# Shaping a nanobody against an ArsR-family regulator

Our target was an ArsR-family transcriptional regulator from Caenispirillum bisanense, or possibly one domain of it. The site was a mostly helical patch with adjoining loops.

Target sequence: MSMTGDPQTQVMADRLAALGHPTRITIVEHLAHCPEGLAVTALQEALGIPLSTLSHHLVKLVHCGIVSQHRNGRTLLCRVEAGVLADVSSRLSPAARPPDGEA

Starting nanobody: QVQLVESGGGLVRPGGSLRLSCAASGSTLSLSIMGWYRQAPGKQRELVARIYIGGNTNYADSVKGRFTISRDNAKNAVYLQMNSLKPEDTAVYYCNARRYTSSVSEYWGQGTQVTVSS

Co-folded model of the target and the binder:
């Protein structure tokens, strides 16, 4: 029997665990400023890290749904899921919740 | 439009120190790769130091252990601390910003002279 028991709480825990690394926070922050998405190669150049290291971090962010990837021609674009970030923020900070959640 | 303005150059004796500053206006630099390049007369412009958006740094072999790049995102500025200066460090030093968004943008300052001479 899971200690959490609630599937939505487990999803939130997985998302927070994925964000619990300086590199992954930096990736998410950068992608948040590029709503159309950003190529993996552009992310690599901005961070100055090996591709294998970046791929490791992206796998974790994609697995929990914070980042999505889609192909545009030969390019693999990374995009932050703004709705997922909003869910994380509002669940942990009720004062920042949208008004309909508090009315 | 980003504008980069370098300061802190000057004349210094061998073994001395200088601190270069680069202030940016027109946009925040927290999402930019920042760098210092230098060009001595008759030579190609070369990378001296770079700081990436996550804080990783890269240095030319000739300056490792003597120079330190840093940034202060609150002041929208980047710095180059230059210690143990040598005559071969004499050059015009340029601040550079490169941003990877939907396109690649690159900005250069006008340069500041560093002269190391007895």
């Amino acid at each position: 029997m899971s200690m959490t028991g609630d599937p939505q709480t487990q999803v939130m825990a997985d998302r927070l665990a994925a964000l619990g690394h300086p590199t992954r926070i930096t990736i998410v922050e950068h992608l948040a400023h590029c709503p159309e998405g950003l190529a993996v190669t552009a992310l690599q150049e901005a961070l100055g890290i090996p591709l294998s290291t970046l791929s490791h971090h992206l796998v974790k962010l994609v697995h929990c749904g914070i980042v999505s990837q889609h192909r545009n021609g030969r390019t693999l674009l990374c995009r932050v899921e703004a709705g997922v970030l909003a869910d994380v923020s509002s669940r942990l900070s009720p004062a920042a919740r949208p008004p309909d959640g508090e009315a | 439009q980003v504008q980069l303005v370098e300061s802190g150059g000057g004349l210094v004796r061998p073994g001395g120190s200088l601190r270069l500053s680069c202030a940016a206006s027109g946009s925040t630099l927290s999402l930019s790769i920042m760098g210092w390049y230098r060009q001595a007369p008759g030579k190609q412009r070369e990378l001296v130091a770079r700081i990436y958006i996550g804080g990783n740094t890269n240095y030319a072999d000739s300056v490792k252990g003597r120079f330190t790049i840093s940034r202060d995102n609150a002041k929208n500025a980047v710095y180059l601390q230059m210690n143990s200066l040598k005559p071969e460090d004499t050059a015009v030093y340029y601040c550079n910003a490169r941003r990877y968004t939907s396109s690649v943008s690159e900005y250069w300052g006008q340069g500041t002279q560093v002269t190391v001479s007895s």

Numbering is sequential along each chain, without antibody conventions. Every structure and outcome here came from computation, and no affinity was measured.

At the outset, the binder's CDR1 met target H33 and A46, its CDR2 lay against T26, H30 and A46 through G48, and its CDR3 reached H30, C34, A42, E45 and A46. A script chose the substitutions, all in the binder, and each step was compared with the current lead, initially this starting design.

## Y52F and G54Y

Together, Y52F and G54Y were expected to reduce affinity sharply. Y52 had rested on target A46, L47 and G48, while G54 only grazed T26 and L47. The variant could not be placed reliably, so we cannot say whether the missing hydroxyl or the added ring mattered more.

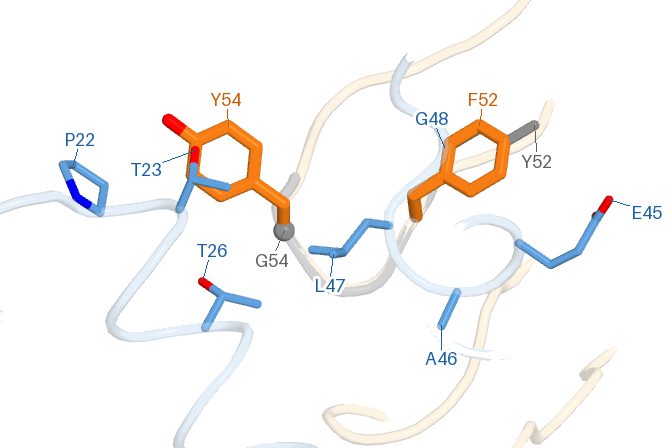
Y52F and G54Y near target T26, A46, L47 and G48, with old side chains gray, new ones orange and target residues blue. Dashes in these pictures mark polar contacts in a single prediction; the text follows the consensus of the predictions, so the two can differ.

## I53L and G54D

A large drop in expected affinity followed I53L with G54D. I53 had nestled against target T26, H30, A46 and L47, with a backbone-to-backbone hydrogen bond to A46. Leucine branches differently, and aspartate may dislike a nonpolar neighbor such as L47, but no dependable model emerged to check either idea.

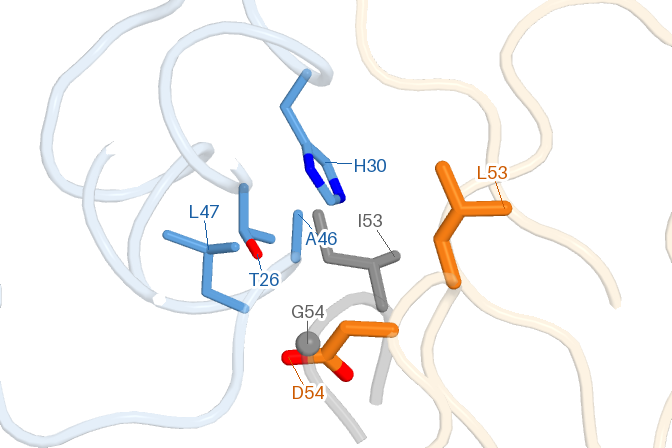
I53L and G54D beside target T26, H30, A46 and L47.

## G54N and N56M

G54N with N56M was also expected to reduce affinity greatly. N56 had hydrogen-bonded to the backbone of target L47, a role that methionine's side chain is poorly equipped to fill. With the binding geometry uncertain, the effect of asparagine at 54 stayed unknown.

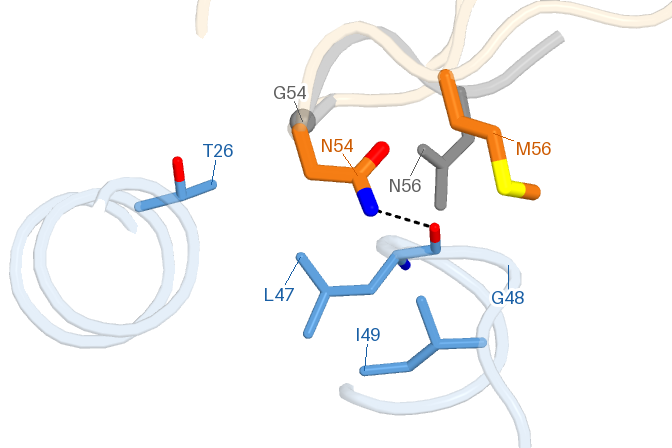
N56M and G54N near target T26, L47, G48 and I49.

## L31A and Y52E

Expected affinity fell steeply with L31A and Y52E. Binder L31 had leaned on target H33, and Y52 had covered A46 through G48. Both substitutions removed nonpolar surface, a plausible reason why no convincing complex appeared.

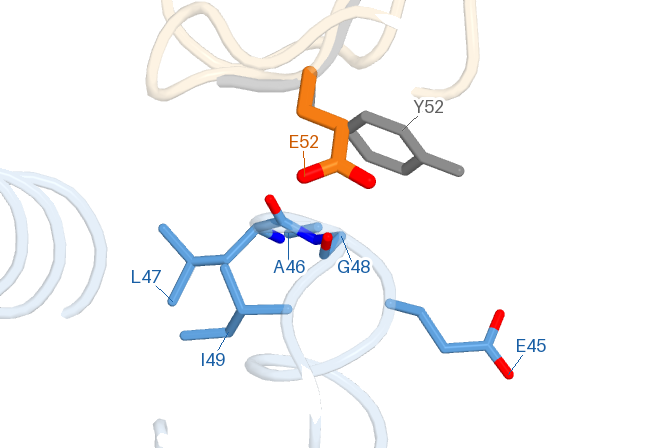
Y52E, overlaid on the earlier design's pose, by target A46, L47 and G48.

## N56V and Y100R

The pairing of N56V and Y100R was expected to reduce affinity heavily. Y100 had lain against target A42, E45 and A46, hydrogen-bonding to E45 and, through a backbone bond, to H30. Arginine might in principle pair with E45, but it lacks the ring, and valine cannot replace N56's hydrogen bond. The variant's placement was unresolved.

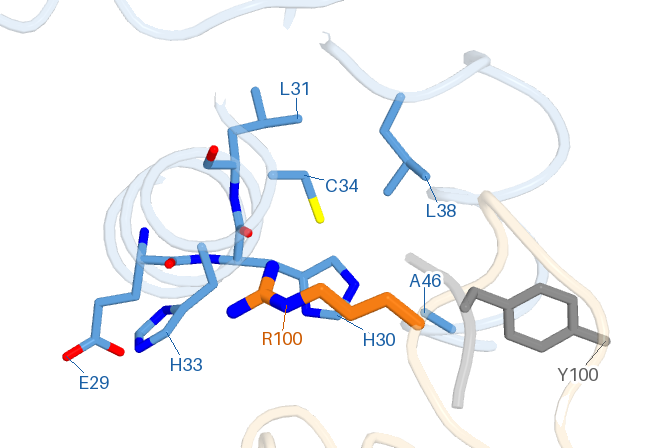
Y100R, overlaid on the earlier design's pose, near target E29, H30, H33 and A46.

## I33F and I53L

I33F plus I53L brought another large reduction in expected affinity. Both isoleucines had touched target A46, so a bigger ring and a reshaped neighbor may have crowded that spot. No trustworthy structure was available to confirm this.

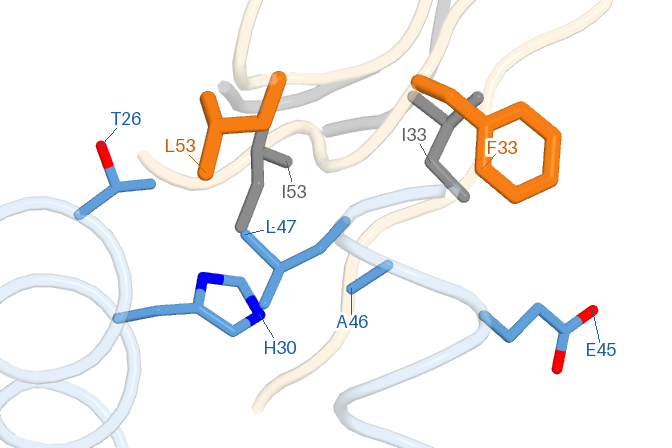
I53L and I33F around target T26, H30, A46 and L47.

## Y52G and I53L

With Y52G and I53L, affinity was expected to fall substantially, and the binder found no clear position. Glycine removed the entire side chain that had covered target A46 through G48. I53L had again appeared in a losing design, though never alone.

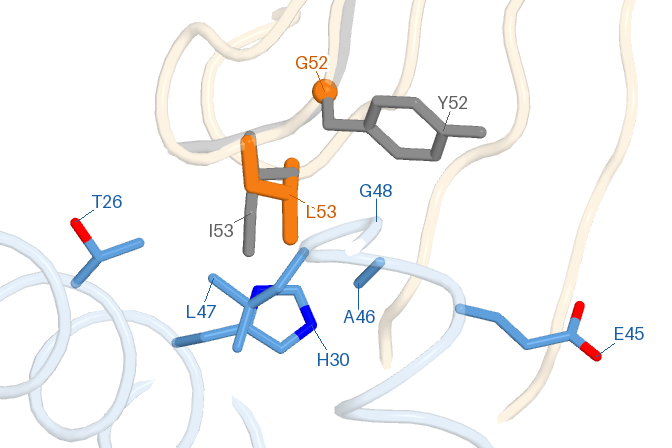
I53L and Y52G, overlaid on the earlier design's pose, near target H30, A46, L47 and G48.

## I53W and T101I

I53W and T101I were expected to reduce affinity by a wide margin. Tryptophan may have been too broad for I53's place between target T26, H30 and L47, while isoleucine removed the hydroxyl from T101, which had touched C34. The modelled complex was too uncertain to separate them, and the starting design remained the current lead.

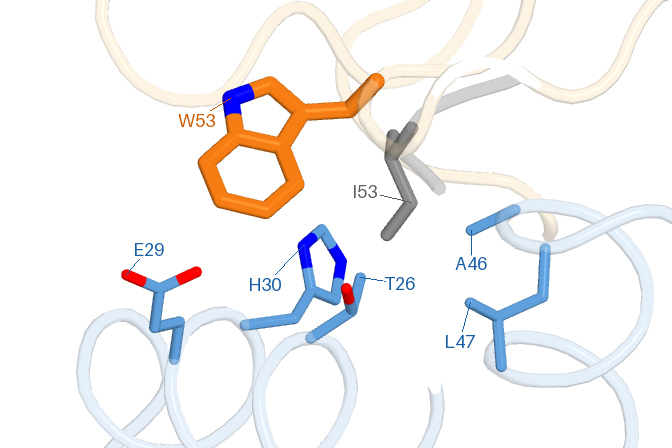
I53W, overlaid on the earlier design's pose, among target T26, H30, A46 and L47.

## L29F and G54L

L29F with G54L was expected to enhance affinity, and this design became the current lead. Where glycine had only brushed the target, L54 settled against T23, T26 and L47, although Y52 lost touch with A46. Leucine plausibly suited the threonine methyl groups and the neighboring leucine. Position 29 made no lasting target contact before or after, but an indirect contribution cannot be excluded.

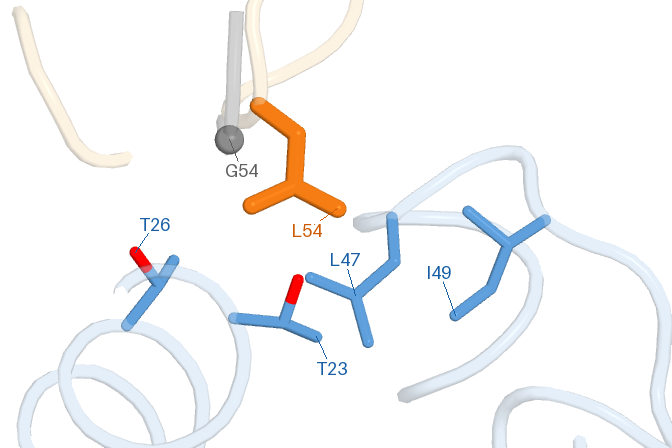
G54L beside target T23, T26, L47 and I49.

## I33Y and Y52L

Against this new lead, I33Y and Y52L were expected to reduce affinity drastically. I33 had met target A46, and Y52 now rested on L47 and G48. Added bulk at 33 or loss of the flat ring at 52 could explain it, though the model gave no reliable new contacts.

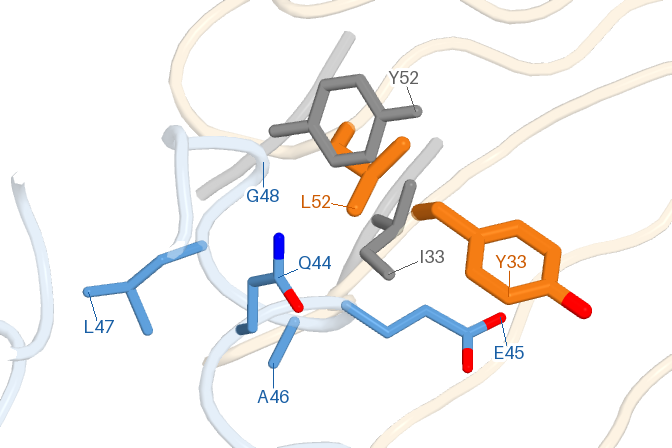
Y52L and I33Y near target E45, A46, L47 and G48.

## Y52Q and N56F

Y52Q and N56F likewise cut expected affinity severely, leaving the binding mode undefined. In the current lead, N56 hydrogen-bonded to the backbone of target L47 and G48, right where Y52 lay. The pair gave up both the amide and the ring in the positions from which they had served that stretch.

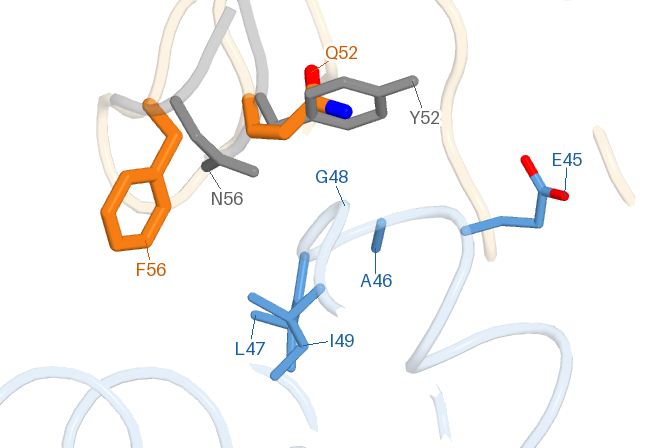
Y52Q and N56F alongside target L47, G48 and I49.

## I33Q and L54R

I33Q with L54R was expected to reduce affinity greatly. Here we could inspect the contacts. Q33 traded isoleucine's contact with target A46 for a hydrogen bond to the E45 backbone, and R54 hydrogen-bonded to T23 while still lying against T26 and L47. Perhaps these bonds did not repay the cost of taking polar groups out of water.

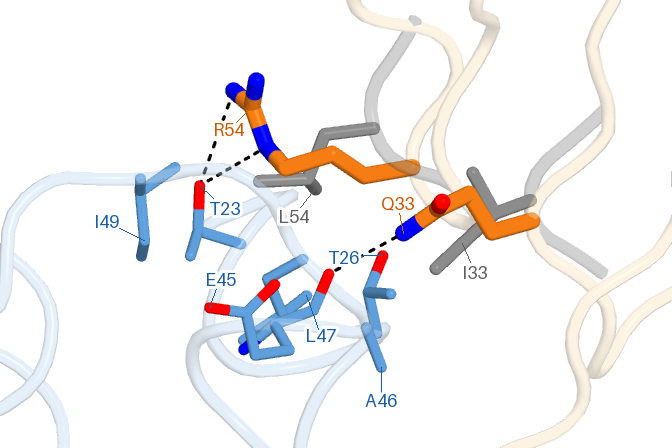
L54R and I33Q with target T23, T26, E45, A46 and L47.

## L54H and Y100W

A steep loss of expected affinity came with L54H and Y100W. Histidine put a polar ring where leucine had met target T23, T26 and L47, and tryptophan enlarged the ring lying on A42, E45 and A46. Either might have fitted poorly, but no credible arrangement was found.

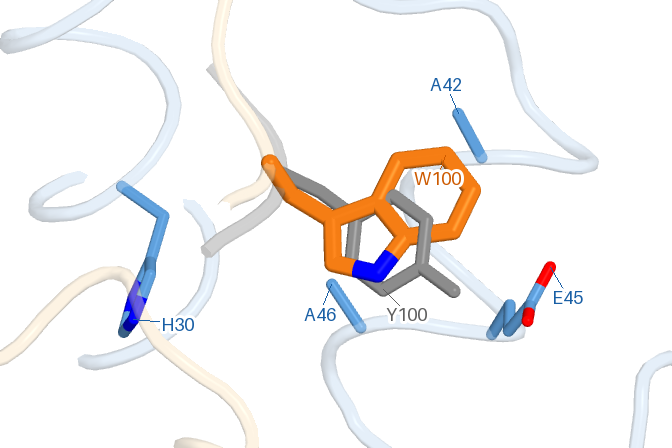
Y100W near target H30, A42, E45 and A46.

## Y52L and Y100H

Y52L and Y100H were expected to reduce affinity considerably, again without a settled complex. Both tyrosines gave way to smaller side chains, which presumably covered less of target L47 and G48 on one side and A42, E45 and A46 on the other.

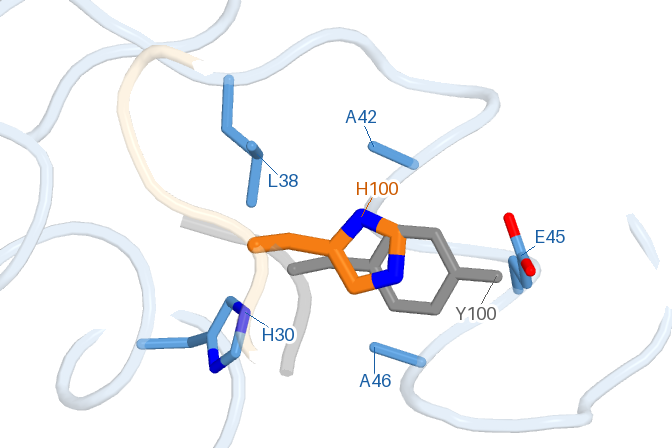
Y100H beside target H30, A42, E45 and A46.

## I33V and I53R

I33V and I53R were expected to enhance affinity, and both were carried forward. V33 kept the contact with target A46. R53 stayed against T26 and H30 and formed a salt bridge with E29, but gave up A46, including the backbone bond, and L47.

Elsewhere, binder L31 gained a backbone hydrogen bond to H30 as Y100 lost its own, along with its A42 contact, and L54 shifted from L47 to P22. The salt bridge is a tempting explanation, but valine arrived with it.

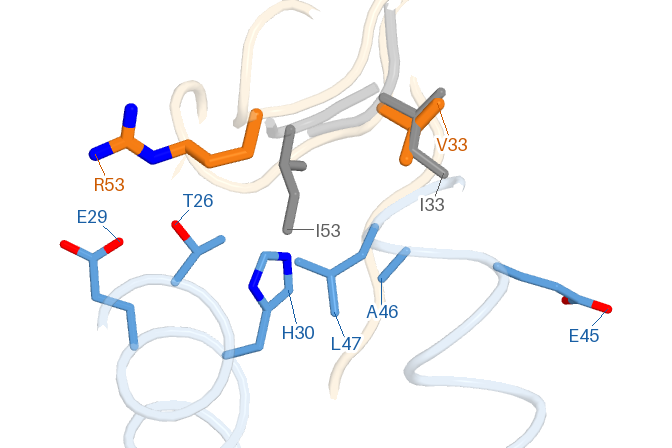
I53R and I33V near target T26, E29, H30 and A46.

## L54N and T101I

Expected affinity dropped far below the current lead's with L54N and T101I, and the placement became unreliable. L54 had sat against target P22, T23 and T26, whereas T101 only skimmed C34 and L38. Losing the nonpolar leucine seems the likelier cause, although T101I had appeared in an earlier loss too.

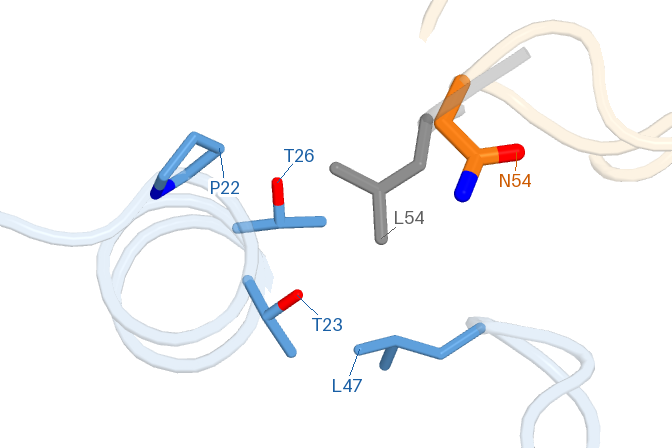
L54N beside target P22, T23, T26 and L47.

## R53I and S102G

R53I with S102G was expected to enhance affinity, giving a new lead. The restored isoleucine surrendered the E29 salt bridge and regained target A46 and L47, including the backbone bond to A46. L54 returned from P22 to L47, Y100 recovered its backbone bond to H30, and binder L31 exchanged its own for simple contact with H30.

Position 102 stayed peripheral, grazing C34 as serine and L38 as glycine, though glycine may have let the loop relax. The salt bridge was evidently dispensable in this setting.

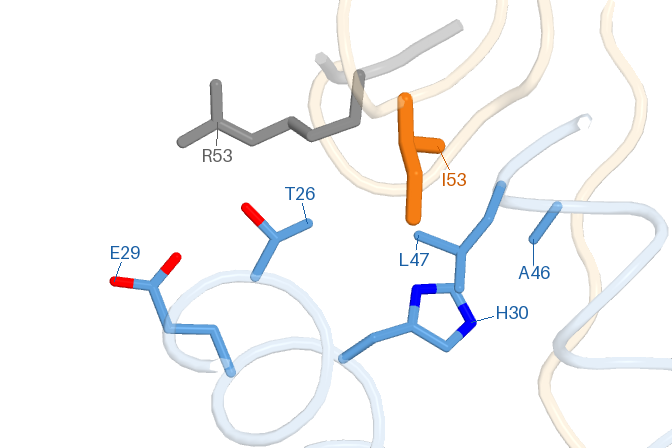
R53I among target T26, E29, H30, A46 and L47.

## What this target wants

That last design was the best overall. It carried L29F, I33V, G54L and S102G, with a confidently modelled interface and much higher expected affinity than the start.

Final nanobody: QVQLVESGGGLVRPGGSLRLSCAASGSTFSLSVMGWYRQAPGKQRELVARIYILGNTNYADSVKGRFTISRDNAKNAVYLQMNSLKPEDTAVYYCNARRYTGSVSEYWGQGTQVTVSS

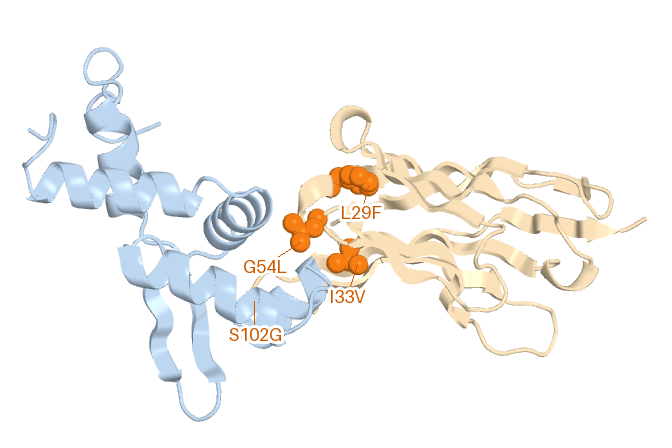
The whole final complex, with the target pale blue, the binder pale orange and side chains that differ from the start as orange spheres.

Because substitutions came in pairs, each preference is an inference. The predictions favor a largely nonpolar CDR2 patch: I53 against target T26, H30, A46 and L47, with its backbone bonded to A46, and L54 against T23, T26 and L47. Arginine was also accommodated at 53, where it reached E29. Alongside, they favor tyrosine at 52 over target L47 and G48, and asparagine at 56 to hydrogen-bond with that backbone.

Around this patch, they favor a compact aliphatic residue at 33 facing target A46, and tyrosine at 100 across A42, E45 and A46. Binder L31, against H30 and H33, and T101, against C34, complete the interface.

The changes to avoid, on these predictions, are aromatic or polar residues at 33, aromatic, polar or charged ones at 54, leucine or tryptophan at 53, and the replacements tried for Y52, N56 and Y100. Overall, the models favor close-fitting nonpolar side chains supported by hydrogen bonds involving the backbone.